The binder covers a mixed surface on the Immunity MXAN-0049 protein domain-containing protein from Gilliamella. Strands and loops there present exposed backbone, acidic and basic side chains, several prolines, and an aromatic cluster at the end of the chain shown. The binder is a 123-residue nanobody with three binding loops, CDR1 to CDR3.

Target sequence: MNEFEYYIIDRAGDKAYPLIGPQDDSFHTMMYPRTTTRIENPEMTNFKYCEPIPRKPVISDYFSEPESIVSKKIAEVLAPLDIKGIQLIPAEIETHTGDILEDYFYIHIYNYLKAVDREKSKCEADLYDPDSLAWIDRFELDRKVLEKIPLEERLVFKLIEFTTIHLYHKSVVDAIMAVNPQGVLFTKVEDWYF

Starting binder: EVQLVESGGRLVRTGGSLRLSCAASGFSVITQHMGWFRQAPGKEREVVAAILAFSGITTHASFVKGRFTISRDNAKNTVYLQMNSLKPEDTAVYYCAAKGSGHRFGPKFFDYWGQGTQVTVSS

Backbone model:
């Protein structure tokens, strides 16, 4: 297996998949996605469906907003892998009818790597933050950075340069896709464009 | 139910400025990734700028080079594109889009679209 084959996770773009957001009175649910370190003694996170509500909503296995929320189906794949730099925090989702979808998990990713090869990528530096990119059209991962990190410590991470990009190593992607999840899309880094 | 209505497109001279508006109904603009796209004749629809759900972090395509700014007014449920230093190559139909995917801003990742507003930049 190629140690340097990575994919970017996204939600599938279908009108049938509802969007979610934090419950109005759940301050920690709103704040956890802004936390860049491991969360001590995490509390259950609480979400709700957001407008627009699909006419026949599909119960999704993955939500990308406000951050990665996955069904039990995906979480049961991830937990035994003991992935460094993530926490699976229990989540509940209130539907538009008031029903509670249980057995969801917020994936809190606190593993950040500066891993873009800027010389081999089409991107623009941020004016004020030298570690950030203002724009990425397409990119290559910096092999020299990744080679210094054992594979088991970089299975899943966020780019420091562009923190909305979440990278998954192929071994994790294959495990997730083997359970045929709905609502998730993985794009190989080489095929990704903005 | 869901509606995105663009306005403000018109003829302007090179170097001019223009502000596009996208009035949204059926959802809150704060809860979804919103984007401005454009399509010139014979070209594919391309992202101009996007604003992220909740955080309000903005991103802009490299070709705008600081000339265009996306913003939103949550009280008016409206998204704007401020366009400055306009060039003839900015001539296009401009579209507002909603329900974007969190990591991608190509047109296939947005579920809802307005009908577009024409911007024409003369020499």
């Amino acid at each position: 297996m190629n140690e340097f084959e990575y994919y970017i996770i996204d939600r599938a773009g279908d009108k049938a998949y509802p969007l979610i957001g934090p419950q109005d009175d759940s301050f920690h649910t709103m704040m956890y996605p802004r936390t860049t370190t491991r969360i001590e003694n995490p509390e259950m996170t609480n979400f709700k469906y957001c407008e627009p509500i699909p006419r026949k909503p599909v119960i999704s296995d993955y939500f990308s907003e406000p951050e990665s929320i996955v069904s039990k189906k995906i979480a049961e794949v991830l937990a035994p892998l003991d992935i460094k730099g993530i926490q699976l925090i229990p989540a509940e989702i209130e539907t538009h009818t008031g029903d509670i979808l249980e057995d969801y998990f917020y994936i809190h990713i606190y593993n950040y790597l500066k891993a873009v090869d800027r010389e081999k990528s089409k991107c623009e530096a941020d004016l004020y933050d030298p570690d950030s990119l203002a724009w990425i059209d397409r990119f290559e991962l910096d092999r020299k950075v990744l080679e210094k990190i054992p594979l088991e410590e970089r299975l899943v991470f966020k780019l420091i340069e562009f923190t909305t990009i979440h990278l998954y190593h192929k071994s994790v992607v294959d495990a997730i896709m083997a359970v045929n999840p709905q609502g998730v899309l993985f794009t190989k880094v080489e095929d990704w464009y903005f | 139910e869901v509606q995105l209505v663009e306005s403000g497109g018109r003829l302007v001279r090179t170097g001019g400025s223009l502000r596009l508006s996208c009035a949204a109904s059926g959802f809150s603009v704060i809860t979804q990734h919103m984007g401005w796209f454009r399509q010139a004749p014979g070209k594919e629809r391309e992202v101009v700028a996007a604003i992220l759900a909740f955080s309000g972090i903005t991103t802009h395509a490299s070709f705008v080079k600081g000339r265009f700014t996306i913003s939103r007014d949550n009280a008016k449920n409206t998204v704007y594109l401020q366009m400055n230093s306009l060039k003839p190559e900015d001539t296009a139909v401009y579209y507002c889009a909603a329900k974007g995917s969190g990591h991608r801003f190509g047109p296939k990742f947005f579920d809802y679209w307005g009908q577009g507003t024409q911007v024409t930049v003369s020499s």

All structures and binding effects here are computed, not measured. Numbering runs sequentially along each chain, without an antibody scheme. Each mutant is built from, and compared with, the best design so far, called the template.

## Mutant 1: F54S+G102Y

F54S+G102Y is predicted to make the nanobody bind far worse. In the template, F54 in CDR2 rests on target G21 and P22, while G102 in CDR3 grazes target D10, S64 and E65. The mutant cannot be placed reliably, so its contacts are unknown. Losing a ring at 54, crowding at 102, or both could be responsible. Neither replacement is kept.

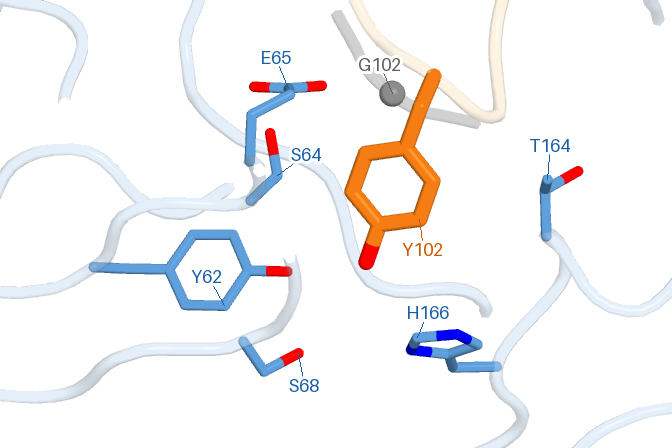
G102Y laid onto the template's pose near target S64, E65 and T164, with the old side chain gray, the new one orange and target residues blue. Here and below, any dashes link polar atoms that lie close in one sampled model; the discussion ignores those that don't recur across predictions.

## Mutant 2: S101G

In this binder, S101G greatly boosts predicted binding. Serine hydrogen-bonds to the backbone of target R11, whereas glycine only brushes target R11, L19, S64 and E65. Binder F54 gains contact with target E65, but binder F27, Q32 and V47 each lose an interaction. These contacts do not explain so large a gain; glycine may let CDR3 bend in a way that serine resists. This mutant becomes the template.

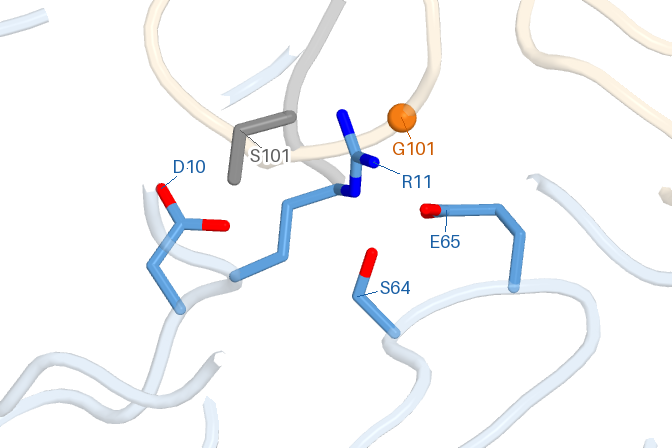
S101G beside target D10, R11, S64 and E65.

## Mutant 3: Q32S

The modelled affinity with Q32S trails far behind that of the template. Q32 in CDR1 lies against target L19, which the shorter serine scarcely reaches. The backbone hydrogen bond from binder G100 to target R11 also disappears, suggesting that glutamine both covers the leucine and supports CDR3. Q32 stays.

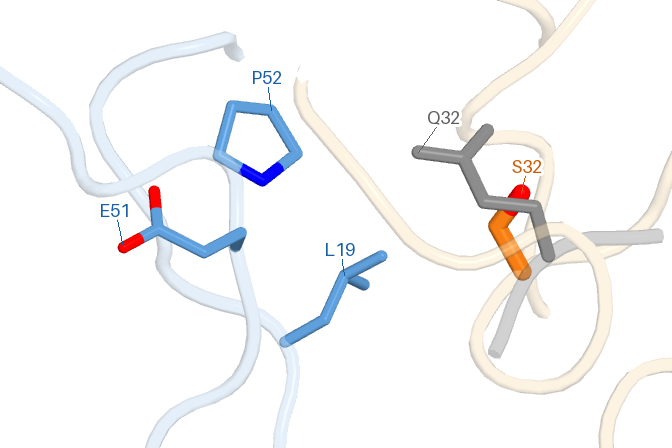
Q32S with target L19, E51 and P52.

## Mutant 4: G102N

When introduced into this binder, G102N impairs computed binding. The backbone of G102 hydrogen-bonds to target S64 and E65. Asparagine gives up these bonds and leans on target D10, and a new hydrogen bond from binder H103 to target E65 does not make up the difference. A side chain here probably keeps the backbone from settling against the target. G102 is retained.

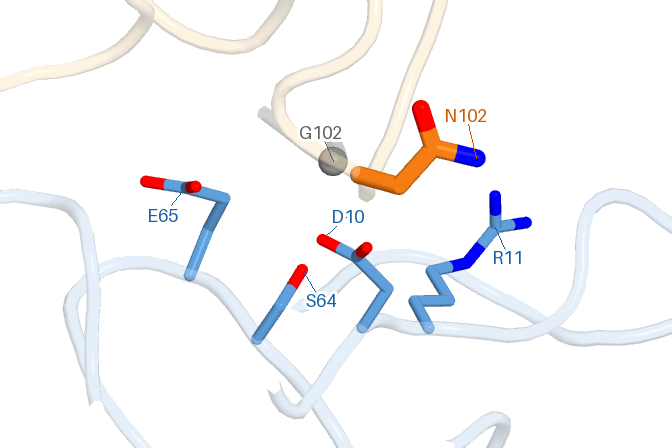
G102N among target D10, R11, S64 and E65.

## Mutant 5: F105M

F105M leaves the nanobody's predicted binding about the same. Phenylalanine and methionine at this CDR3 position both contact target F194, so a flexible hydrophobic chain appears to serve as well as a ring. The template keeps F105.

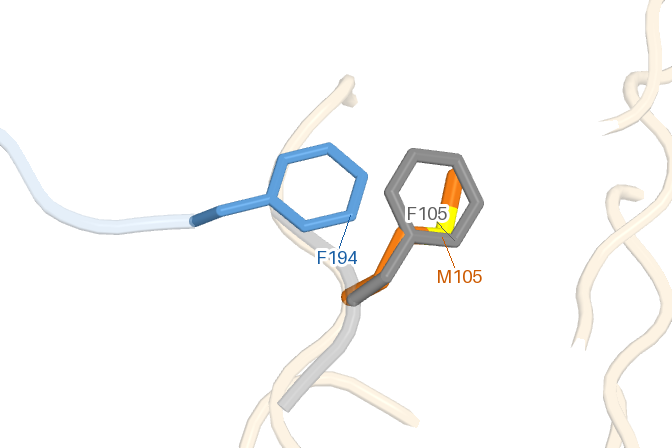
F105M next to target F194.

## Mutant 6: H33L+K108G

In this binder, H33L+K108G sharply reduces modelled binding. H33 in CDR1 sits against target E65 and hydrogen-bonds to it, while K108 in CDR3 hydrogen-bonds to target Y193. Neither new residue has a polar side chain, and neither holds a lasting contact with the target. The pair does not reveal how the cost divides, and both are discarded.

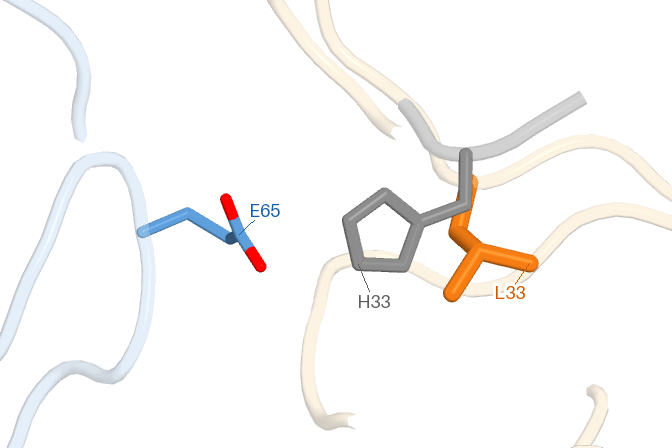
H33L with target E65.

## Mutant 7: H103T

The predicted affinity conferred by H103T far exceeds that of the template. Histidine at this CDR3 position touches target D10 and bonds to it through the binder backbone. Threonine preserves both interactions, adds hydrogen bonds to target D10 and W192, and nestles against the tryptophan. A hydroxyl can both donate and accept hydrogen bonds, which plausibly suits a site between a carboxylate and an indole. H103T is carried forward.

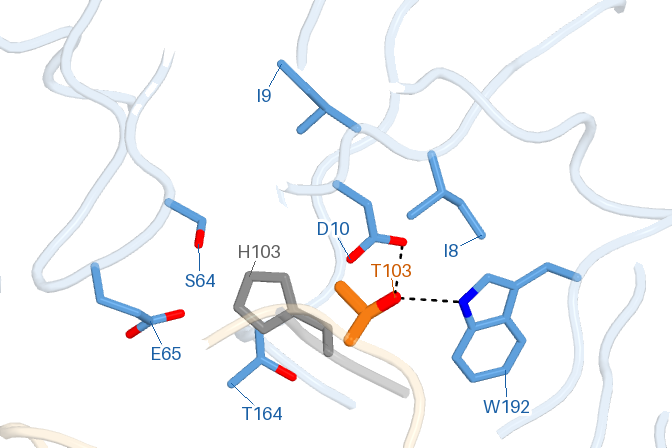
H103T amid target residues including D10, T164 and W192.

## Mutant 8: K108E

When introduced into this binder, K108E has essentially no effect on computed binding. Glutamate hydrogen-bonds to target Y193, as lysine does. Since reversing the charge is tolerated, its sign seems to matter little here. K108 remains.

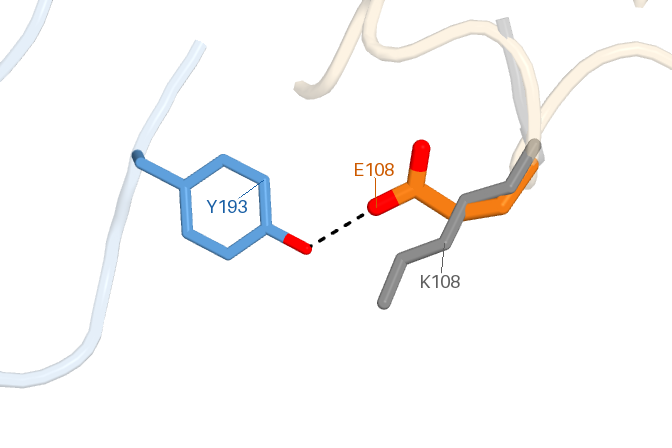
K108E beside target Y193.

## Mutant 9: F54V

F54V is expected to make the nanobody bind much worse. The phenylalanine ring spans target G21, P22, E65 and P66, while valine reaches only P66. Glycine and proline offer a good resting place for a flat ring, and a short, branched side chain apparently cannot cover it despite being hydrophobic. F54 stays.

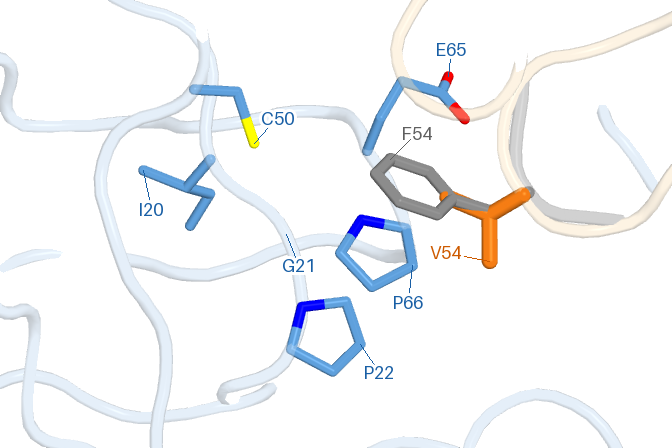
F54V facing target G21, P22, E65 and P66.

## Mutant 10: F109M+D111N

In this binder, F109M+D111N does not appreciably alter predicted binding. Within CDR3, methionine loses the contact F109 makes with target Y193, and K108 loses its hydrogen bond to the same tyrosine. Asparagine lies against target K15 just as aspartate does. Unless the replacements offset each other, those Y193 contacts and the charge at 111 contribute little. The template is unchanged.

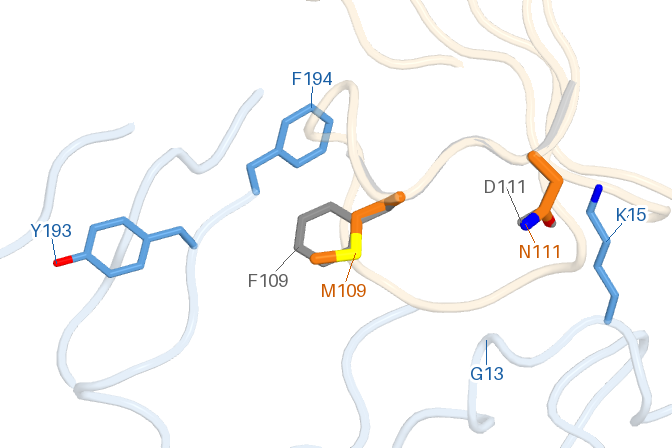
F109M+D111N with target G13, K15, Y193 and F194.

## Mutant 11: F54K

The computed affinity with F54K falls far below that of the template. Lysine finds no stable contact on the glycine and proline patch that the ring covers. Packing also lapses between binder T31 and target C50, binder H33 and target E65, and binder L52 and target T164. The ring may therefore help seat both CDR1 and CDR2, and it is retained.

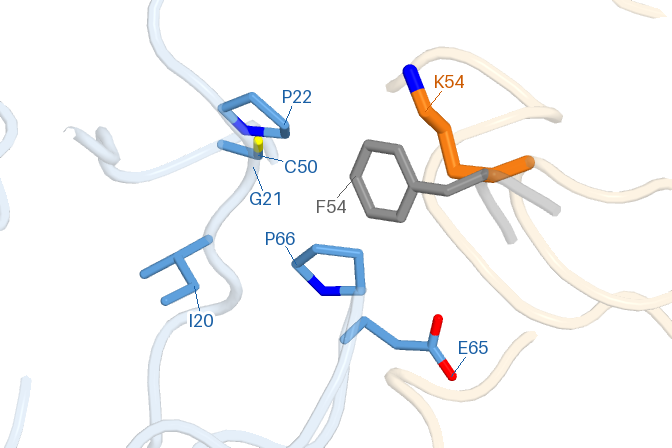
F54K near target G21, P22, C50, E65 and P66.

## Mutant 12: H33T

When introduced into this binder, H33T impairs predicted binding. Histidine rests on target E65, whereas threonine has no persistent target contact. Binder A53 picks up contact with E65, and binder T103 with target I165, but the bond from binder G100 to target R11 is lost. As leucine also fails to engage E65, histidine's combination of reach and polarity probably matters. H33 stays.

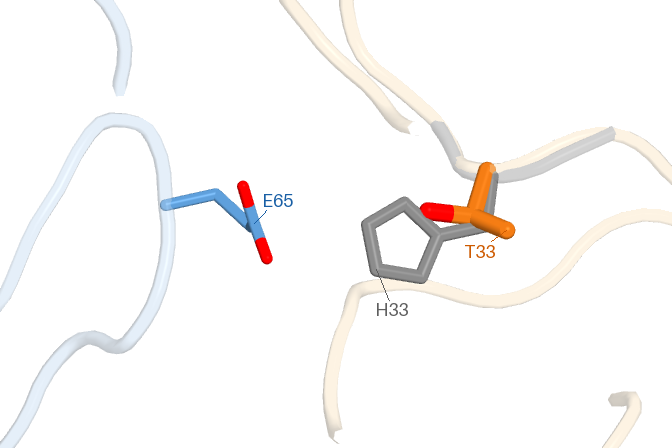
H33T beside target E65.

## Mutant 13: L52F+G106R

L52F+G106R is modelled to make the nanobody bind better. In CDR2, phenylalanine contacts target T164 as leucine does. In CDR3, G106 offers only a hydrogen bond between its backbone and that of target F194. Arginine also bonds to that backbone, lies along target Y193 and F194, and forms a salt bridge with target D137, although it approaches the positive target R138. The arginine shows more new chemistry, but neither replacement is tested alone. Both enter the template.

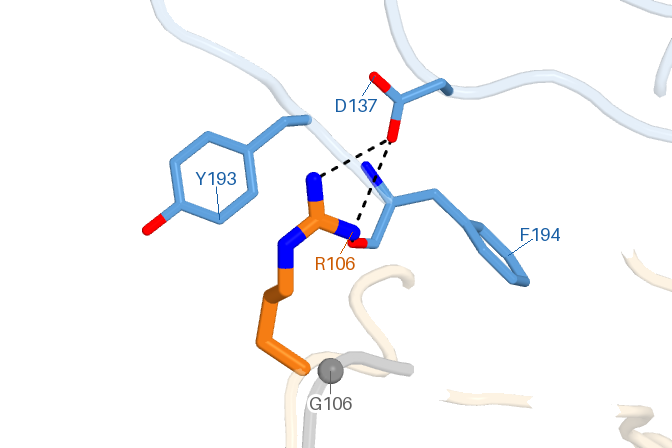
G106R with target D137, Y193 and F194.

## Mutant 14: T31V

In this binder, T31V leaves computed binding essentially unaltered. Valine has much the same shape as threonine and keeps this CDR1 contact with target C50, so the hydroxyl appears dispensable. Binder F27 loses contact with target E51 at no evident cost. T31 remains.

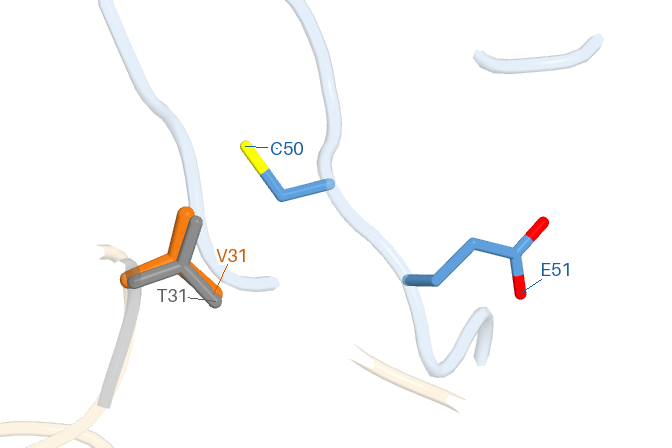
T31V next to target C50 and E51.

## Mutant 15: F54Y+R106G

The predicted affinity conferred by F54Y+R106G roughly equals that of the template. Tyrosine covers the same patch as phenylalanine and adds a hydrogen bond to the backbone of target I20. Glycine gives up the salt bridge and only skims target F194. Binder V47 gains contact with F194, while binder K108 loses its bond to target Y193. A gain at 54 may cancel a loss at 106, or both effects may be small. Neither is adopted.

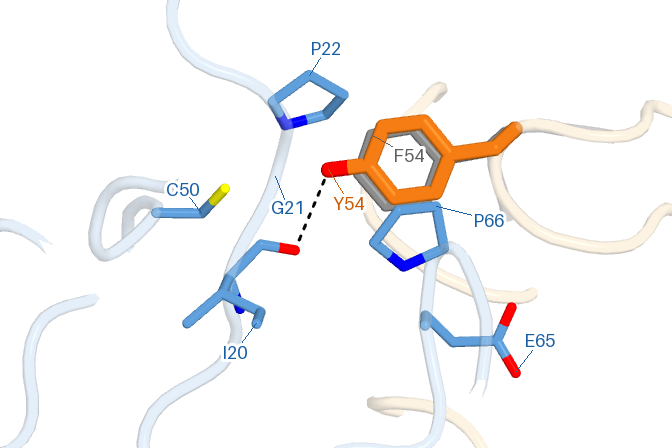
F54Y facing target I20, G21, P22, E65 and P66.

## Mutant 16: T59M

When introduced into this binder, T59M has no clear effect on modelled binding. T59 in CDR2 hydrogen-bonds to the backbone of target A134 and touches target F162 and F194. Methionine trades that bond for added contact with target W135 and I136, and binder S62 also meets W135. Broader hydrophobic packing seems to balance the lost bond. The template keeps T59.

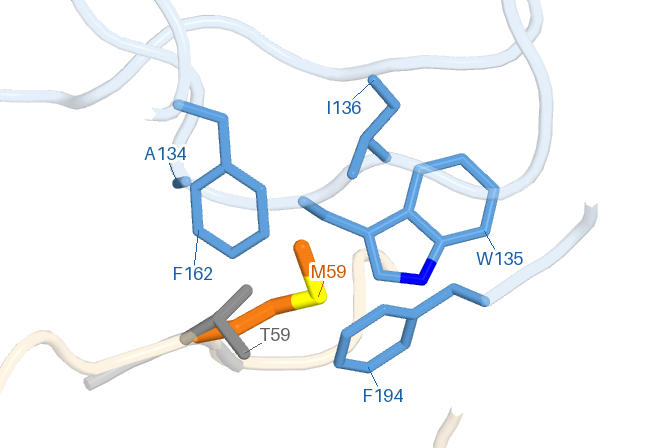
T59M among target A134, W135, I136, F162 and F194.

## Mutant 17: G102I+Y112R

G102I+Y112R is predicted to make the nanobody bind worse. Isoleucine contacts target D10 and L185 but lacks glycine's backbone bond to target S64, and neighbouring binder T103 loses its hold on target W192. At the end of CDR3, arginine hardly reaches target P52, on which Y112 rests. The change at 102 echoes G102N, although either replacement could contribute. Both are dropped.

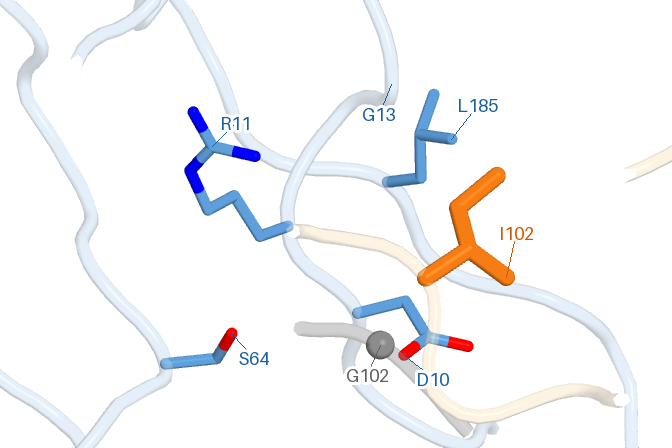
G102I near target D10, S64 and L185.

## Mutant 18: T31S

In this binder, T31S does not noticeably alter expected binding. Serine still touches target C50, and binder F54 gains contact with target I20. Together with T31V, this suggests that several small side chains serve equally well here. The template stands.

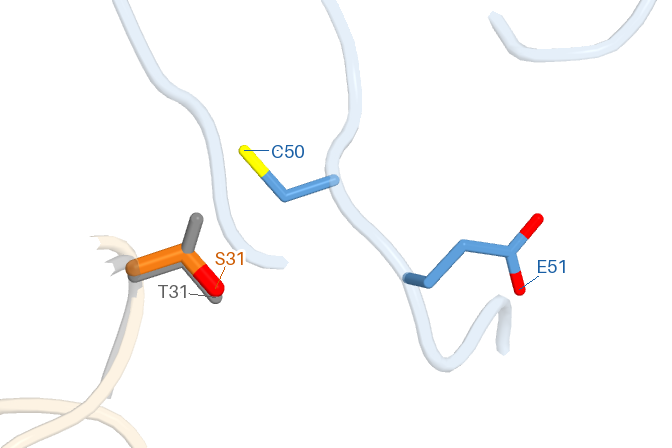
T31S beside target C50 and E51.

## What this target wants from a binder

The best design in the series carries L52F+S101G+H103T+G106R. Its interface is modelled with confidence, and it is predicted to bind far better than the starting binder.

Final binder: EVQLVESGGRLVRTGGSLRLSCAASGFSVITQHMGWFRQAPGKEREVVAAIFAFSGITTHASFVKGRFTISRDNAKNTVYLQMNSLKPEDTAVYYCAAKGGGTRFRPKFFDYWGQGTQVTVSS

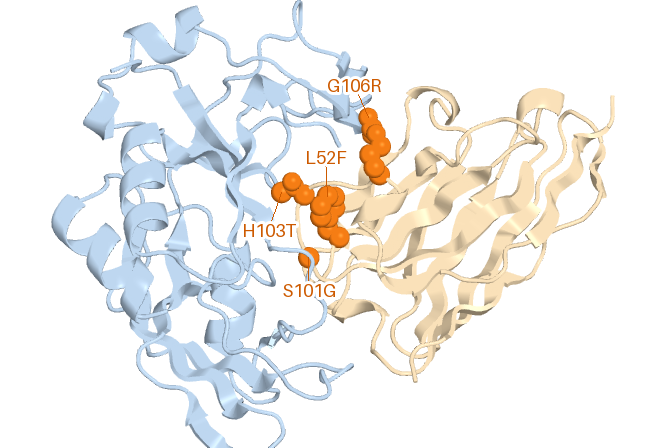
The whole final complex, with the target pale blue, the binder pale orange and side chains that differ from the start as orange spheres.

The predictions favor a compact stretch of CDR3, with glycine at 101, glycine at 102 bonding through its backbone to target S64, and threonine at 103 linking target D10 and W192. They also favor an aromatic ring at binder 54 over target G21, P22 and P66, glutamine at 32 against target L19, and histidine at 33 against target E65. Binder F52 and R106 are favored as a pair, with their separate shares unresolved.

Other binder positions look more permissive: 31 accepts small residues, 59 threonine or methionine, 105 phenylalanine or methionine, and 108 either charge. The predictions argue against small or charged residues at 54, shorter side chains at 32 and 33, and added bulk at 102, where every mutant tried fares worse even when it makes new contacts.